The starting design is a nanobody, modelled against a dinitrogenase iron-molybdenum cofactor biosynthesis domain-containing protein from Bacteroidota.

Target: MKKRVAIPVTNEQLSEFFGECNHYEIFGIDGKIVDRERMSLPAGTTTSELPGWLEEMGITDVITFRVNPKIIHLFASKKVNLFVGVPVNSPEVLIEEYLQGKLESDEKIIREITYSTKKIDV

Starting nanobody: QVQLQESGGGLVQTGGSLRLSCKASGRPFSLPYQAWSRQAPGKQREFVASIPVIIGITYYSGSVKGRFTVSRDNAKETVYLQMNDLKPEDSAVYYCAAPGLMVINGENVNFDYWGRGTQVTVSS

Every structure here, and every gain, loss or lack of change, is a computational estimate rather than a measurement. Numbering runs sequentially along each chain, and all mutations are in the nanobody.

The binder's CDR3 loop lies along a target strand, with Met102 and Ile104 forming backbone hydrogen bonds to the target's Val84 and Leu82. In CDR2, Ile54 and Ile55 rest against the target's helical Ile72. In CDR1, Arg27, Phe29 and Pro32 meet the target's Glu107, Arg111 and Ile110, respectively.

## Variant 1

What happens on changing arginine 27 to isoleucine and glycine 100 to aspartate?

Result: The variant is expected to be a weaker binder, and has no reliable pose. Isoleucine cannot reproduce Arg27's salt bridge with target Glu107, while aspartate adds charge where Gly100's backbone bonded to target Ser105. Either could be responsible.

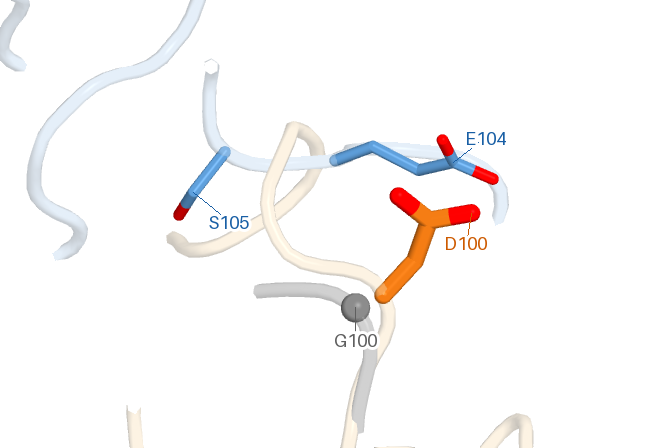
Glycine 100 to aspartate, overlaid on the earlier pose near target Glu104 and Ser105, with the old side chain gray, the new orange and the target's residues blue. Dashes in these pictures mark polar contacts in a single prediction; a bond that most other predictions lack is treated as absent in the text.

## Variant 2

What about arginine 27 to leucine with isoleucine 54 to valine?

Result: A weaker binder is predicted, with its placement uncertain. Position 27 again gives up its charge, and valine offers less surface to the target's Ile72 and Ile113, which Ile54 contacted.

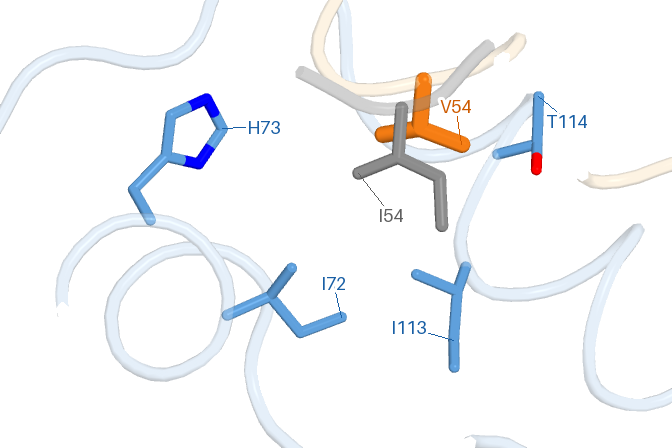
Isoleucine 54 to valine, overlaid on the earlier pose near target Ile72 and Ile113.

## Variant 3

How does the design respond to phenylalanine 29 to glutamine and asparagine 105 to glutamate?

Result: It is expected to bind more weakly, and no dependable pose emerges. Phe29 lay against target Arg111, and Asn105 hydrogen-bonded to the backbone of target Phe75 and Lys78. Glutamate cannot donate hydrogen bonds as asparagine does, which may matter.

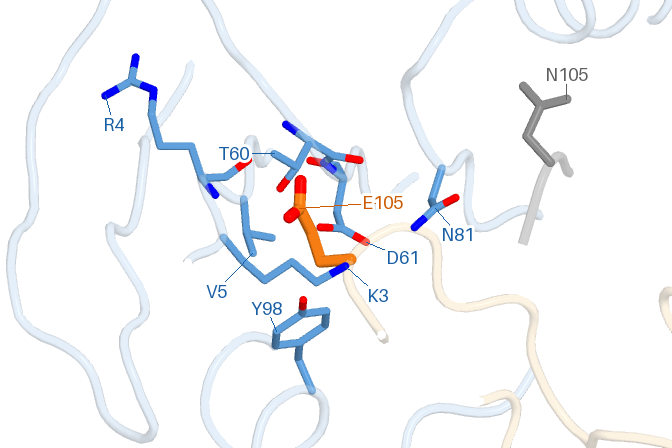
Asparagine 105 to glutamate, overlaid on the earlier pose near target Lys3, Asp61 and Asn81.

## Variant 4

What follows from isoleucine 54 to leucine and methionine 102 to valine?

Result: This pair is expected to make a weaker binder, one that cannot be placed with confidence. Both positions supplied hydrophobic packing, and valine may be too short to reach the target's Val84 and Ile110 as Met102 did.

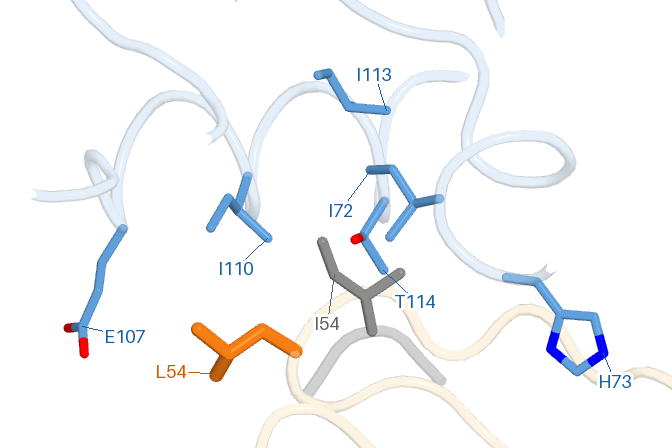
Isoleucine 54 to leucine, near target Ile72, Ile110 and Ile113.

## Variant 5

What does proline 32 to lysine do alone?

Result: Predicted binding weakens, and the pose is unresolved. Pro32 rested on target Ile110. A flexible, charged lysine probably suits that nonpolar contact poorly and may loosen CDR1.

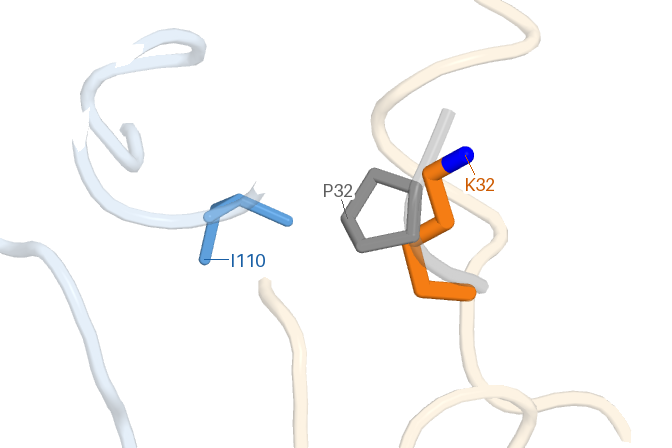
Proline 32 to lysine, beside target Ile110.

## Variant 6

And glycine 100 to aspartate by itself?

Result: This too is expected to be a weaker binder, without a trustworthy pose. The mutation therefore costs something even with Arg27 present. Repulsion from the target's nearby Glu104 is a plausible reason.

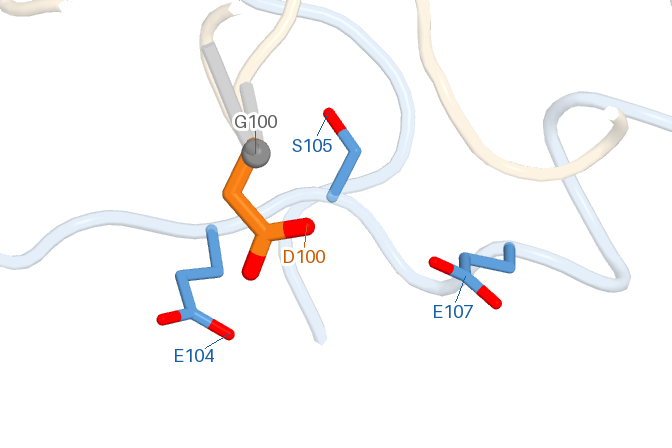
Glycine 100 to aspartate, overlaid on the earlier pose near target Glu104, Ser105 and Glu107.

## Variant 7

What comes of leucine 101 to glutamine and isoleucine 104 to serine?

Result: The prediction is a weaker binder of uncertain orientation. Leu101 contacted target Phe83, Leu103 and Glu104, while Ile104 sat against target Ile72, Ala76 and Leu82. Polar replacements probably serve these largely hydrophobic surfaces badly.

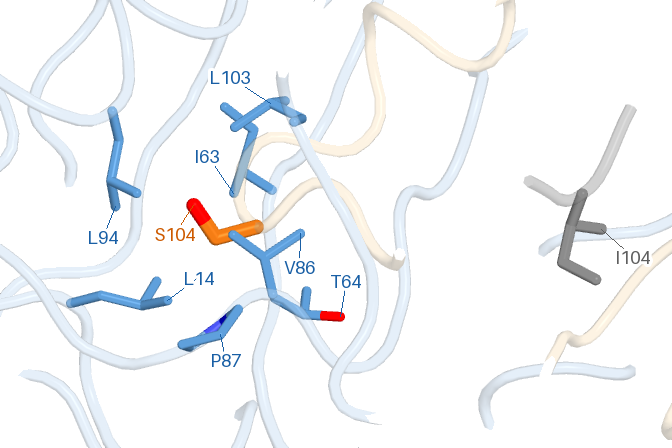
Isoleucine 104 to serine, overlaid on the earlier pose near target Ile63, Val86 and Leu103.

## Variant 8

How does isoleucine 54 to leucine fare alone?

Result: The variant is expected to be a comparable binder, and is not carried forward. Leucine keeps contact with target Ile113 but leaves Ile72. This tolerance points toward Val102 as the problem in variant 4.

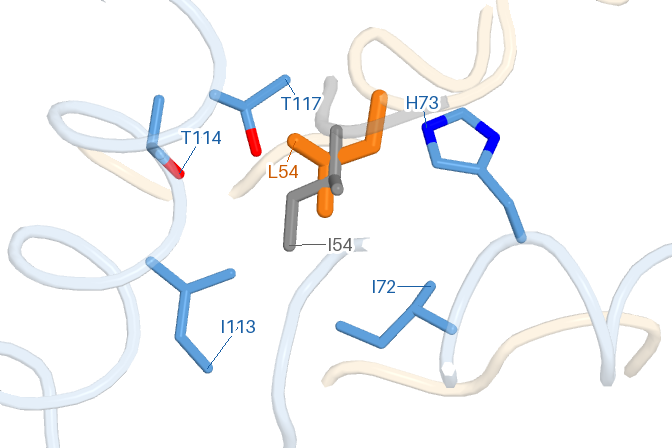
Isoleucine 54 to leucine, near target Ile72, Ile113 and Thr117.

## Variant 9

What if phenylalanine 29 goes to serine, proline 32 to tyrosine and isoleucine 54 to serine?

Result: A weaker binder is expected, and modelling settles on no clear pose. The serines remove bulk that met the target's Arg111, Ile72 and Ile113, while tyrosine might crowd its Ile110. These effects cannot be separated.

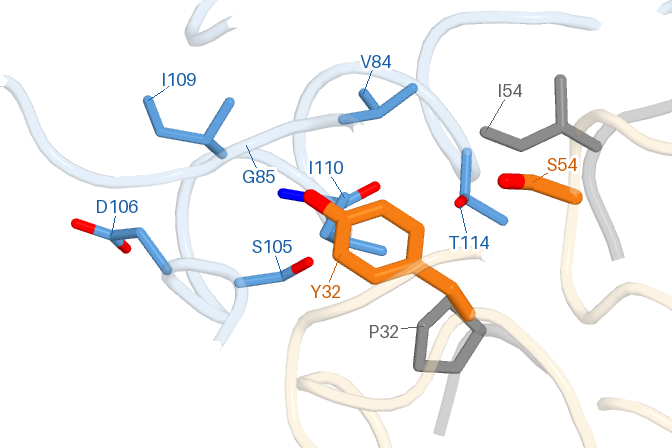
Proline 32 to tyrosine and isoleucine 54 to serine, overlaid on the earlier pose near target Ile110 and Thr114.

## Variant 10

What of valine 53 to tryptophan, leucine 101 to valine and valine 103 to isoleucine?

Result: Together they give a weaker predicted binder with no convincing placement. Val53 only grazed target Thr114, and the other two residues shared target Phe83. Tryptophan is the largest change, but the cause remains open.

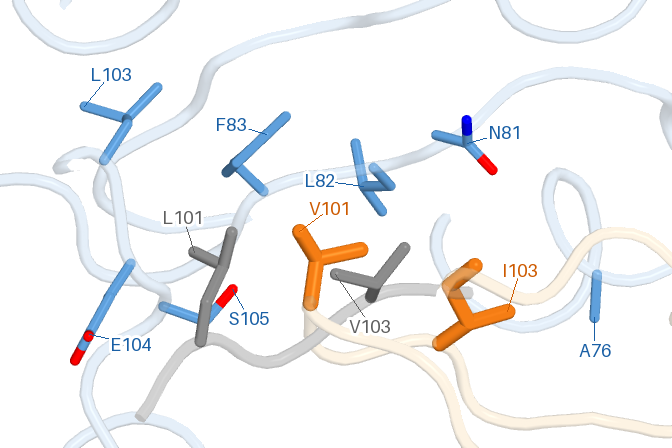
Leucine 101 to valine and valine 103 to isoleucine, near target Phe83 and Leu103.

## Variant 11

What happens with glycine 100 to lysine?

Result: The variant is expected to be a stronger binder and becomes the best design so far. Lys100 keeps the backbone bond to target Ser105 and adds packing and a salt bridge with target Glu104. Set beside the aspartate result, this suggests a preference for positive charge here.

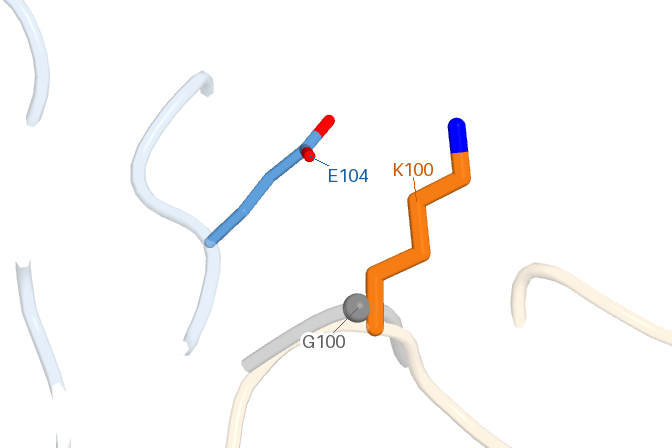
Glycine 100 to lysine, beside target Glu104.

## Variant 12

With Lys100 retained, what follows from phenylalanine 29 to methionine, serine 30 to arginine and isoleucine 104 to proline?

Result: A much weaker binder is predicted, with no credible pose. Proline lacks the backbone hydrogen needed for normal strand pairing with target Leu82. Arg30 also brings positive charge to where Ser30 and Phe29 bonded with target Arg111, so proline is not the only suspect.

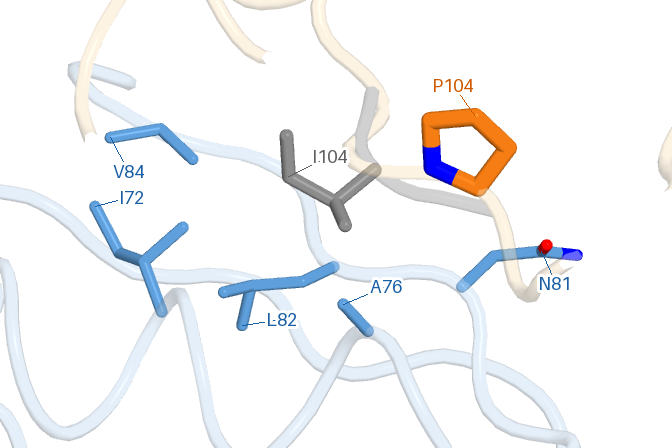
Isoleucine 104 to proline, near target Ile72, Ala76 and Leu82.

## Variant 13

How about phenylalanine 29 to tryptophan, isoleucine 54 to leucine and glutamate 107 to lysine?

Result: Expected binding is about unchanged, and none is kept. Trp29 lies against target Arg111, replacing a backbone hydrogen bond. Leu54 trades target Ile72 and Ile113 for Thr114 while keeping Thr117. Binder position 107 has no lasting contact with either charge.

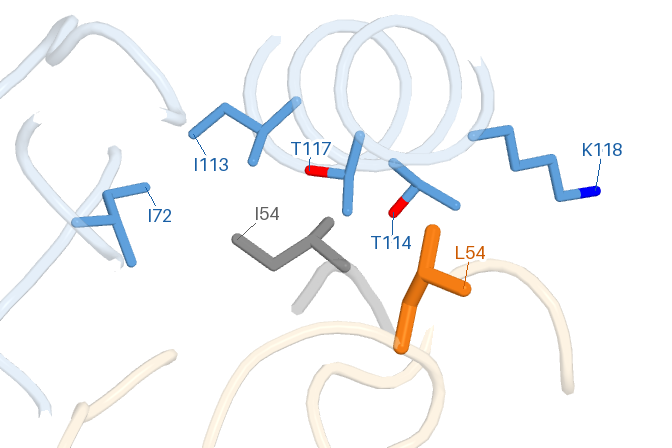
Isoleucine 54 to leucine, near target Ile113, Thr114 and Thr117.

## Variant 14

What do methionine 102 to leucine and aspartate 112 to asparagine do?

Result: This is expected to be a much stronger binder, and both mutations are carried forward. Leu102 preserves methionine's contacts with target Val84, Ser105 and Ile110. Asn112 bonds to the backbone of target Gly101, where aspartate had no steady partner.

The pose shifts, and the binder's backbone at 106 to 108 gains hydrogen bonds to target Asn81 and Lys3. These may help outweigh the loss of Lys100's salt bridge and some CDR2 packing. Neither mutation can be credited alone.

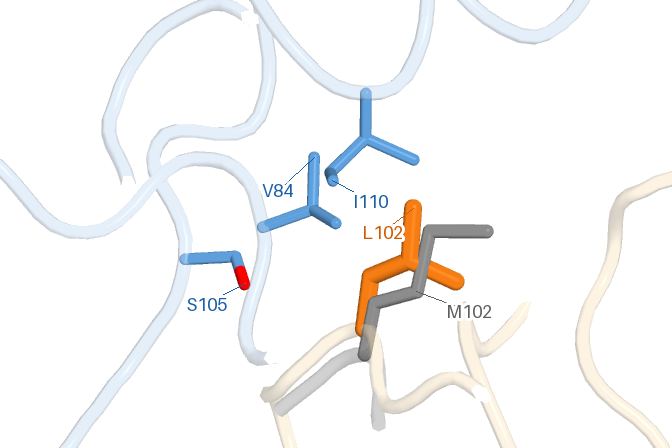
Methionine 102 to leucine, near target Val84, Ser105 and Ile110.

## Variant 15

What is the effect of proline 99 to lysine?

Result: The variant is expected to be a similar binder, so proline stays. Lysine merely brushes target Gly101, where proline had no steady contact. New packing by binder Phe29 may offset contacts lost by Ile54 and Asn105.

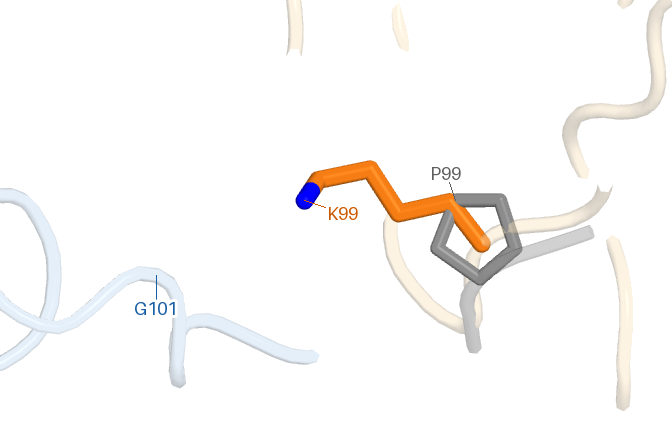
Proline 99 to lysine, beside target Gly101.

## Variant 16

How much does isoleucine 104 to valine matter?

Result: It is expected to make a far weaker binder. Valine retains the backbone bond to target Leu82 and packing on Leu82 and Ile72, but no longer reaches Ala76. The pose moves, and binder residues 106 to 108 lose their bonds to target Asn81 and Lys3. One methyl group apparently helps seat the whole loop.

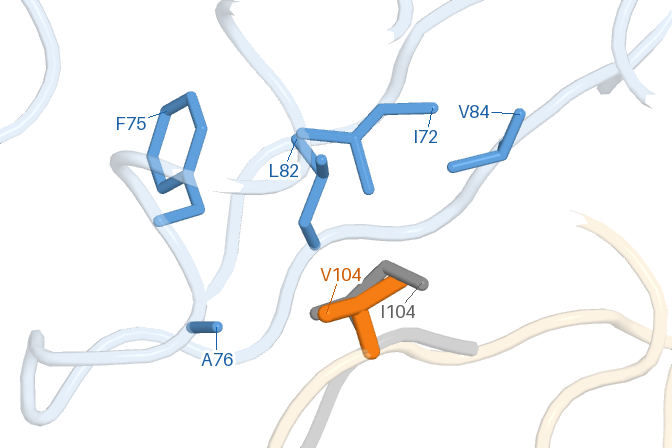
Isoleucine 104 to valine, near target Ile72, Ala76 and Leu82.

## Variant 17

What results from isoleucine 55 to leucine, leucine 101 to alanine and valine 103 to isoleucine?

Result: A stronger binder is predicted, and this becomes the best design so far. Position 55 leaves target Lys118 and lightly meets His73. Ala101 only skims the target's Leu103 and Glu104, which leucine pressed against. Ile103 keeps valine's contact with target Phe83, and binder Pro32 gains packing on target Ile110. These contacts do not clearly explain the gain.

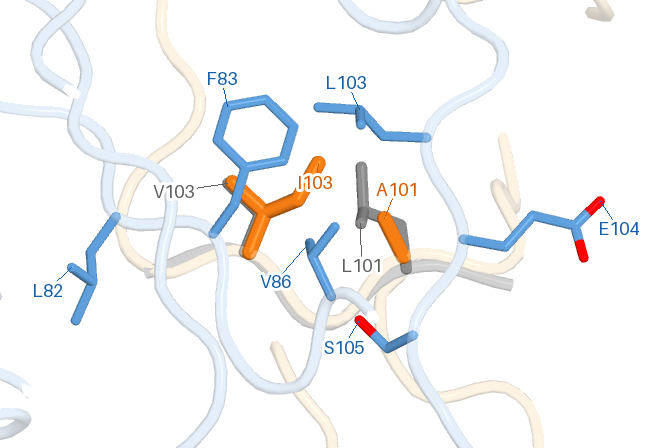
Leucine 101 to alanine and valine 103 to isoleucine, near target Phe83, Leu103 and Glu104.

## Variant 18

What about isoleucine 57 to threonine, leucine 102 to phenylalanine and valine 109 to arginine?

Result: The variant is expected to be a much weaker binder. Thr57 gives up packing on target His73 and Ala76. Arg109 exchanges contact with target Asn81 and Phe83 for a place near the like-charged Lys3. Phe102 keeps leucine's contacts, yet several backbone bonds elsewhere in CDR3 disappear, despite a new salt bridge from binder Glu107 to target Lys3. Any of the three could contribute.

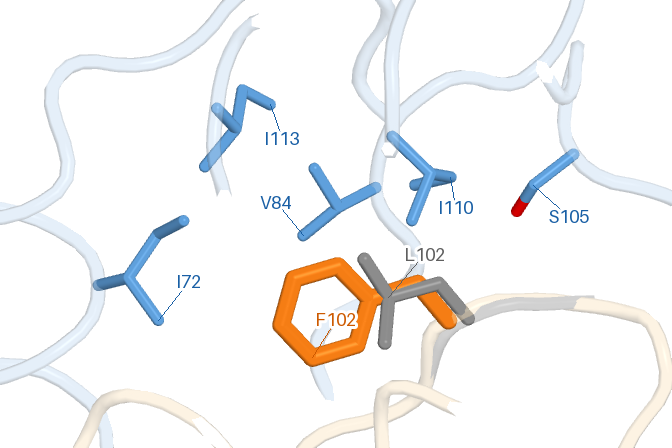
Leucine 102 to phenylalanine, near target Val84, Ile110 and Ile113.

## What the predictions favor

The best design overall is variant 17, which carries Leu55, Lys100, Ala101, Leu102, Ile103 and Asn112. It has a confidently modelled interface and is expected to be a much stronger binder than the starting design.

Final nanobody: QVQLQESGGGLVQTGGSLRLSCKASGRPFSLPYQAWSRQAPGKQREFVASIPVILGITYYSGSVKGRFTVSRDNAKETVYLQMNDLKPEDSAVYYCAAPKALIINGENVNFNYWGRGTQVTVSS

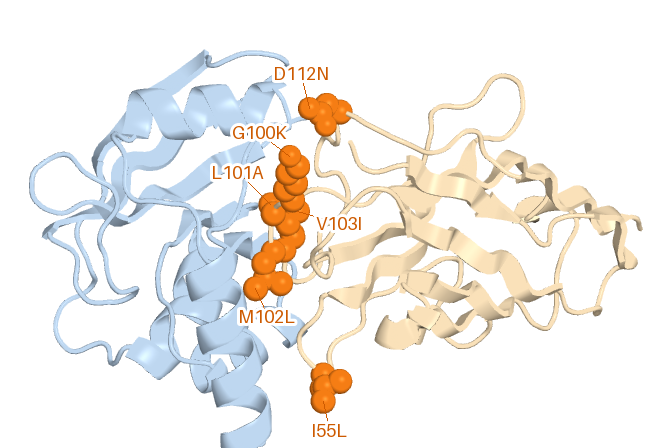
The final complex, with the target pale blue, the binder pale orange and the side chains that differ from the start as orange spheres.

The predictions favor a CDR3 that pairs with the target's strand at Leu82 and Val84 and extends its backbone bonds to Asn81 and Lys3. Binder position 104 is best served by isoleucine, reaching target Ile72, Ala76 and Leu82. Lysine suits position 100, where the final model again shows a salt bridge with target Glu104. Position 105 keeps asparagine to bond with the target's backbone.

The favored design surrounds these with nonpolar side chains: Leu102 against target Val84 and Ile110, Ile103 and Val109 on target Phe83, Pro32 on target Ile110, and Ile54 and Ile57 on the target's helices. Position 101 can be small.

The clearest things to avoid in the binder are aspartate at 100, lysine at 32 and shortening Ile104. Combined mutations also suggest, less firmly, avoiding valine at 102, proline at 104, polar replacements at hydrophobic contacts, and arginine at 109 beside the target's Lys3.